Client: This site on the toxin HicA, from the Microgenomates group, mixes hydrophobic helix side chains with charged groups and loops. How can an antibody cover the greasy parts without stranding polar groups away from water?

The target sequence is: MSKLPFLKSREVLSLLFACGFEKVCTTGSHIRLRKGKHLVTVAFHSKGSIPVGTLKSIIRQSGLTQEEFFKRKP

The starting antibody Fv is: VH: QVQLQESGPGLVKPSQTLSLTCSFSGFSIDDLEDYWGWIRQPSGKGLEWLAYITVVDIPFYNPSLKSRLTISKDTSKNQVSLKITSVTAADTAVYFCARWKNGYAKYWGQGTLVTVSS VL: DIQMTQSTSSLSASVGDRVTITCRASQRISKYLAWYQQKPGKAVKLLIYYANKLQSGVPSRFSGSGSGTDYTLTISSLQQEDFATYFCQQYYTRSYTFGQGTKLEIK

Consultant: We can judge each variant against the baseline, the best design so far, numbering residues sequentially along each chain. All structures and binding effects here are predicted by computation, not measured in a laboratory.

Client: What comes of heavy-chain N102S with light-chain K53R?

Consultant: The pair is predicted to stabilize the complex and becomes the baseline. The starting design has no reliable binding geometry, so its contacts are unknown. Now heavy-chain S102, in CDR-H3, hydrogen-bonds to the backbone of target F21, while light-chain R53, in CDR-L2, forms a salt bridge with target E22. Both give polar groups a partner, but neither can be credited alone.

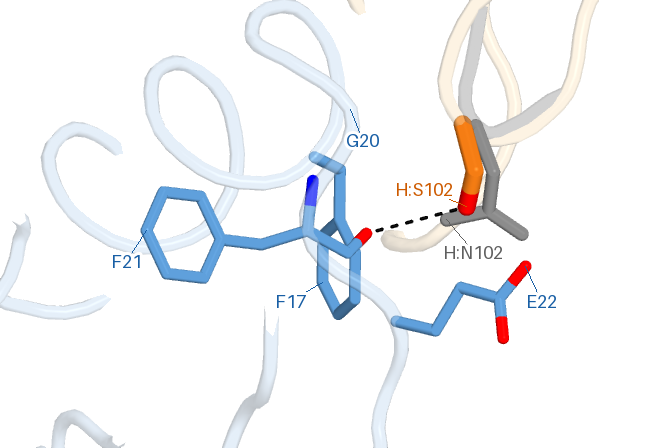
Heavy-chain N102S near target F17, G20, F21 and E22, with the old side chain gray, the new one orange and target residues blue. Throughout, dashed lines are the polar contacts of just the one model drawn; the discussion ignores those that don't recur across predictions.

Client: And heavy-chain T54L, in CDR-H2?

Consultant: Computed binding goes up, and the change is kept. Threonine rests against target S14 alone, whereas leucine also reaches L15 and A18. The longer nonpolar side chain probably covers this helix better. Nearby, heavy-chain V56 gains contact with target S14, and heavy-chain P59 loses its packing against target R72.

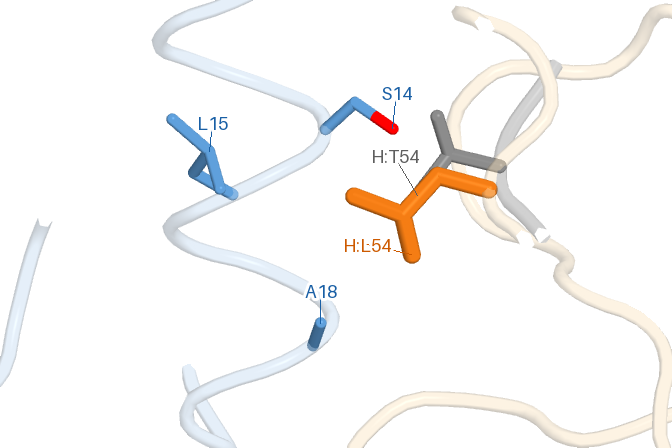
Heavy-chain T54L with target S14, L15 and A18.

Client: How about heavy-chain I58L, P59T and G103Q together?

Consultant: They are expected to reduce affinity, so the baseline stands. In CDR-H2, L58 keeps target L15 but loses R72, and position 59 remains peripheral. In CDR-H3, glycine only grazes target F17, while glutamine hydrogen-bonds to the backbone of target A18 and G20. However, two existing backbone bonds disappear: heavy-chain S102 to target F21, and light-chain Y96 to target A18. The new bonds may not repay that loss.

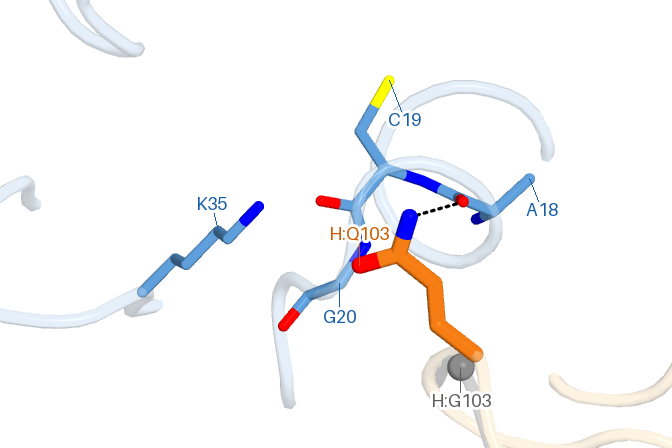
Heavy-chain G103Q with target A18, C19, G20 and K35.

Client: What do heavy-chain D34Y and Y35F do in CDR-H1?

Consultant: This variant is expected to enhance affinity, and both changes carry forward. Position 34 has no lasting target contact before or after, and either ring at 35 lies against target A18. The contacts do not explain the gain.

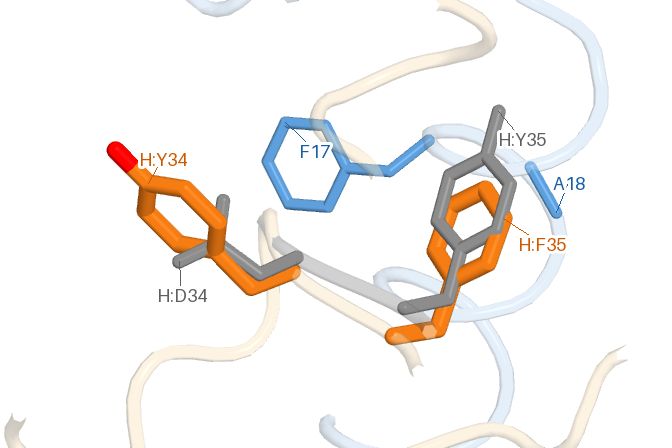
Heavy-chain Y35F and D34Y with target F17 and A18.

Client: What about heavy-chain F35V alone?

Consultant: Computed binding goes down, so phenylalanine stays. Valine hardly reaches target A18, and light-chain Y92 loses its packing against target K35. Alanine offers only a methyl group, so the binder probably has to supply the reach.

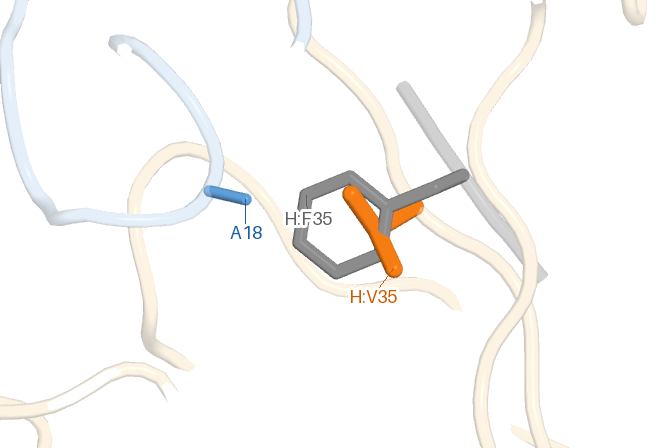
Heavy-chain F35V with target A18.

Client: Suppose we combine heavy-chain Y52W and light-chain Y32W?

Consultant: That is predicted to destabilize the complex, and neither is kept. Heavy-chain position 52 meets target A18 with either ring. In CDR-L1, tryptophan still lies against target K35 but replaces tyrosine's hydrogen bond to the target G36 backbone with simple packing. Light-chain S95 gains a bond to target K71, yet light-chain Y96 loses its bond to target A18, and light-chain Y92 its packing against target K35. The bulkier rings may disturb their neighbors.

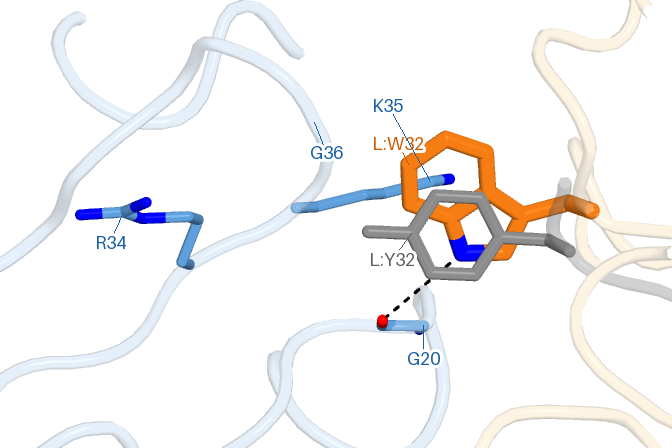
Light-chain Y32W with target G20, R34, K35 and G36.

Client: How does heavy-chain L54H fare?

Consultant: Computed binding drops sharply, and leucine remains. In this baseline it contacts target S14 and L15; histidine hydrogen-bonds to S14 but gives up L15. Heavy-chain L32 also loses target L13 and F17, although heavy-chain F35 and I58 gain contacts. A polar ring seems a poor substitute for hydrophobic cover here, even with an added hydrogen bond.

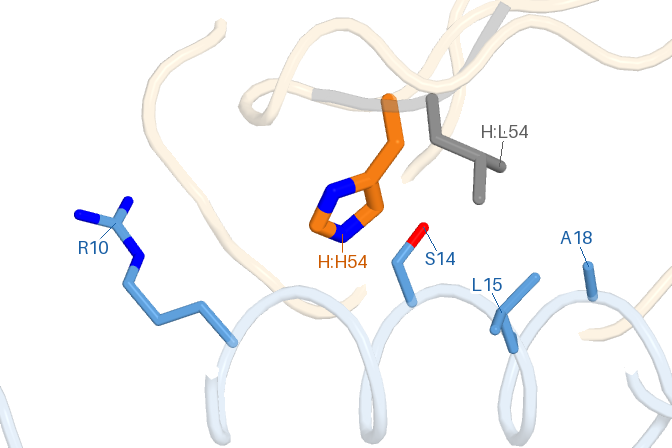
Heavy-chain L54H with target R10, S14, L15 and A18.

Client: And heavy-chain F35M with S102P?

Consultant: Together they are expected to reduce affinity, so both are dropped. Methionine preserves the contact with target A18. Proline settles against target G20, where serine by now only brushes F17, G20 and F21. The salt bridge between light-chain R53 and target E22 is lost, a plausible cost that cannot be assigned to either change.

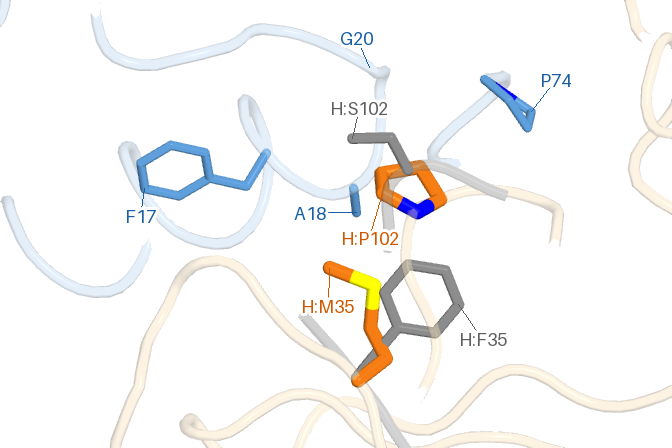
Heavy-chain S102P and F35M with target F17, A18, G20 and P74, the old binder overlaid on the new pose.

Client: What if heavy-chain F35V comes with G103L?

Consultant: The combination is predicted to destabilize the complex and is set aside. Leucine adds packing against target A18 and G20, but valine has no steady contact. Light-chain Y92 again loses its packing, and light-chain Y96 its backbone bond. Since F35V is unfavorable alone, we learn only that G103L does not rescue it.

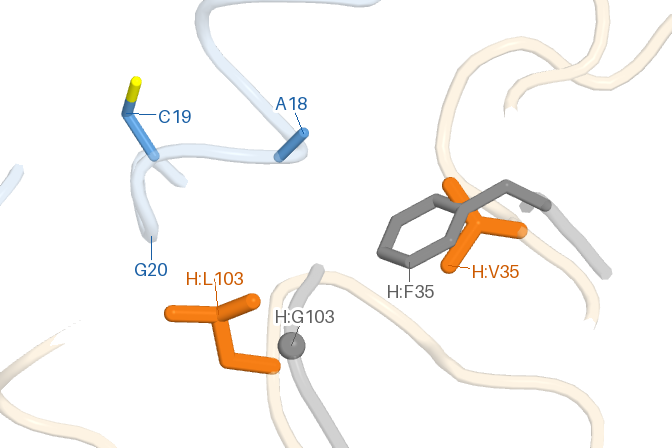
Heavy-chain G103L and F35V with target A18, C19 and G20.

Client: What happens with heavy-chain F35K and Y52W?

Consultant: Computed binding falls steeply, and the baseline holds. W52 keeps contact with target A18, but lysine merely skims target F17 and A18, and light-chain Y96 loses its bond there. Replacing a ring with a charge beside nonpolar residues is probably costly, though this variant does not isolate that effect.

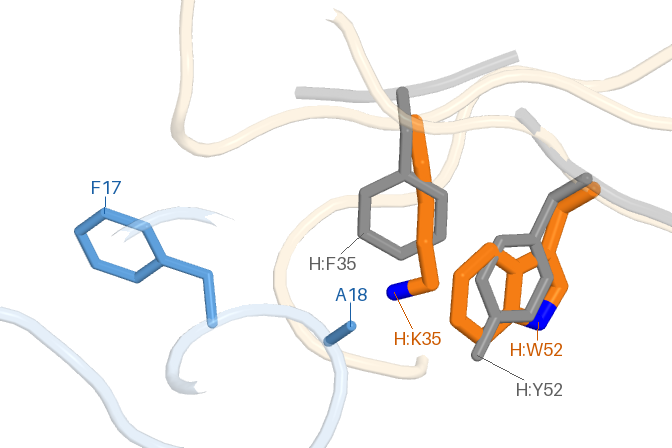
Heavy-chain F35K and Y52W with target F17 and A18.

Client: And heavy-chain F35Y, I58F and Y61E?

Consultant: Predicted affinity is essentially unchanged, so none is adopted. Y35 still meets target A18, and position 61 stays at the fringe of target K73. F58 spreads from target L15 to L7, E11 and R72 as well. Broader contact need not bring a gain, although the changes could also offset one another.

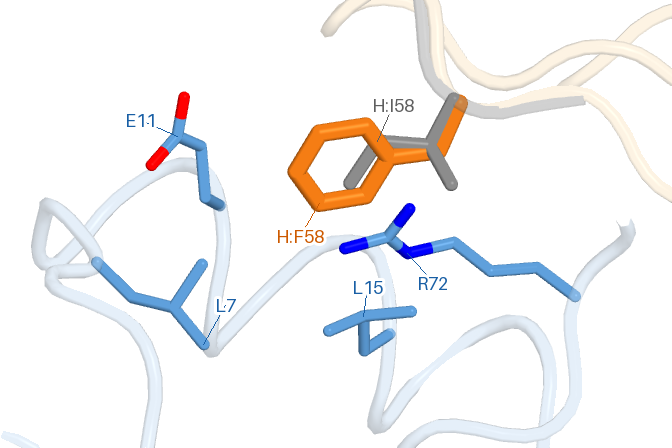
Heavy-chain I58F with target L7, E11, L15 and R72.

Client: What follows from heavy-chain I29F, P59T and A105P?

Consultant: This set is predicted to stabilize the complex and becomes the baseline. Positions 29 and 105 make no persistent target contact in either form. Position 59 trades a faint touch on target K73 for one on K71, and heavy-chain L54 loses target L15. An effect on loop shape is possible, but the contacts do not account for the improvement.

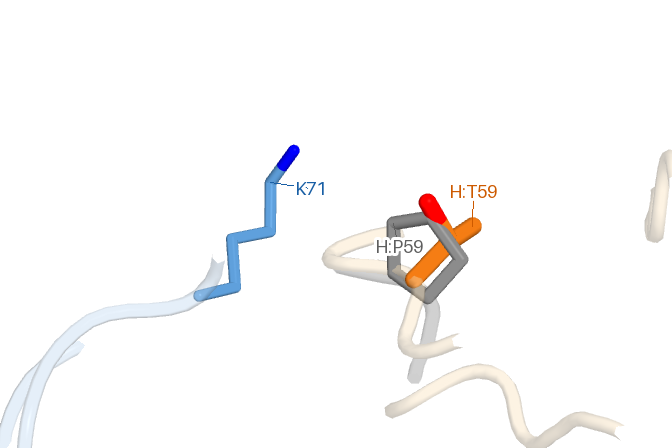
Heavy-chain P59T with target K71.

Client: How about heavy-chain L32I and G103D?

Consultant: Computed binding declines, and neither carries forward. Isoleucine contacts target R10, L13 and F17 just as leucine does, while aspartate presses against target G20. The binder shifts, costing the light chain its R53 salt bridge, Y92 packing against target K35 and R94 packing against target A18. Glycine may leave room that this arrangement needs, though it is never changed alone.

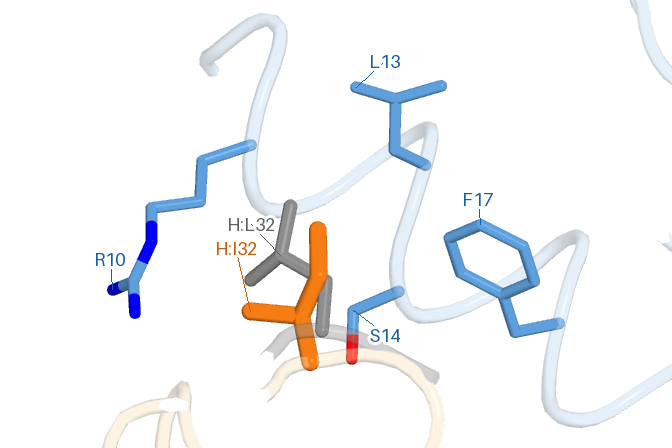
Heavy-chain L32I with target R10, L13, S14 and F17.

Client: What of heavy-chain L32H with light-chain Y92R?

Consultant: They are expected to reduce affinity, leaving the baseline as it is. Histidine gains a hydrogen bond to target S14 but loses hydrophobic L13. In CDR-L3, R92 retains the backbone bond to target K35, yet puts a positive charge beside that lysine in place of aromatic packing. Either change could be responsible.

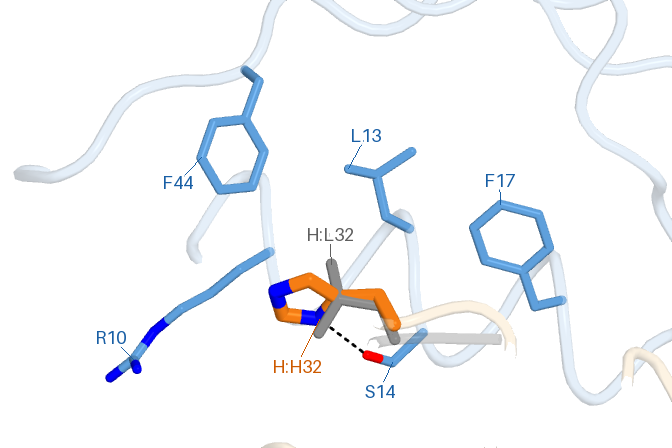
Heavy-chain L32H with target R10, L13, S14, F17 and F44.

Client: And heavy-chain V56Y with S102L?

Consultant: This pair is predicted to destabilize the complex greatly and is discarded. Tyrosine keeps valine's contacts with target R10 and E11 and adds a hydrogen bond to R10. Leucine lies against target F17 and E22, where serine makes only light contact nearby. A greasy group beside charged E22 might be unfavorable, but the contacts do not explain so large a loss.

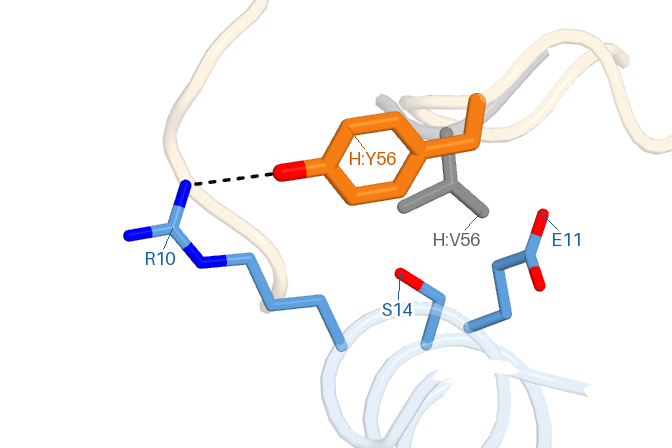
Heavy-chain V56Y with target R10, E11 and S14.

Client: Which design comes out best overall?

Consultant: The one with heavy-chain I29F, D34Y, Y35F, T54L, P59T, N102S and A105P, plus light-chain K53R. Its computed binding is far better than at the start, with moderate confidence in the modelled interface.

Its sequence is: VH: QVQLQESGPGLVKPSQTLSLTCSFSGFSFDDLEYFWGWIRQPSGKGLEWLAYILVVDITFYNPSLKSRLTISKDTSKNQVSLKITSVTAADTAVYFCARWKSGYPKYWGQGTLVTVSS VL: DIQMTQSTSSLSASVGDRVTITCRASQRISKYLAWYQQKPGKAVKLLIYYANRLQSGVPSRFSGSGSGTDYTLTISSLQQEDFATYFCQQYYTRSYTFGQGTKLEIK

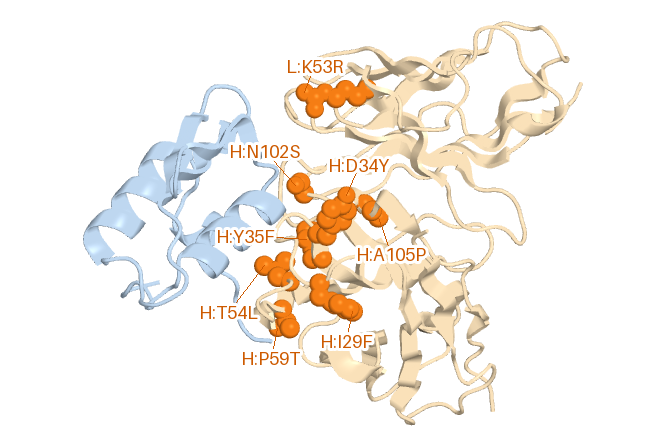
The whole final complex, with the target pale blue, the binder pale orange and side chains that differ from the start as orange spheres.

Client: So what does this target want from a binder?

Consultant: The predictions favor nonpolar heavy-chain cover over the target helix from R10 to A18, supplied by L32, F35, L54, V56, I58 and F60. The clearest evidence supports leucine at 54 and an aromatic ring at 35. Small residues at heavy-chain 102 and 103 also look preferable, though that rests on combined changes.

The light chain supplies polar partners in the model. Its R53 pairs with target E22, its Y32 and Y92 lie against target K35, and its R94 and Y96 hydrogen-bond to the target backbone.

The predictions argue against a short or charged side chain at heavy-chain 35, histidine in place of the helix-facing leucines, and probably positive charge beside target K35. They also disfavor added bulk that wins a local contact at the expense of the light chain's existing ones.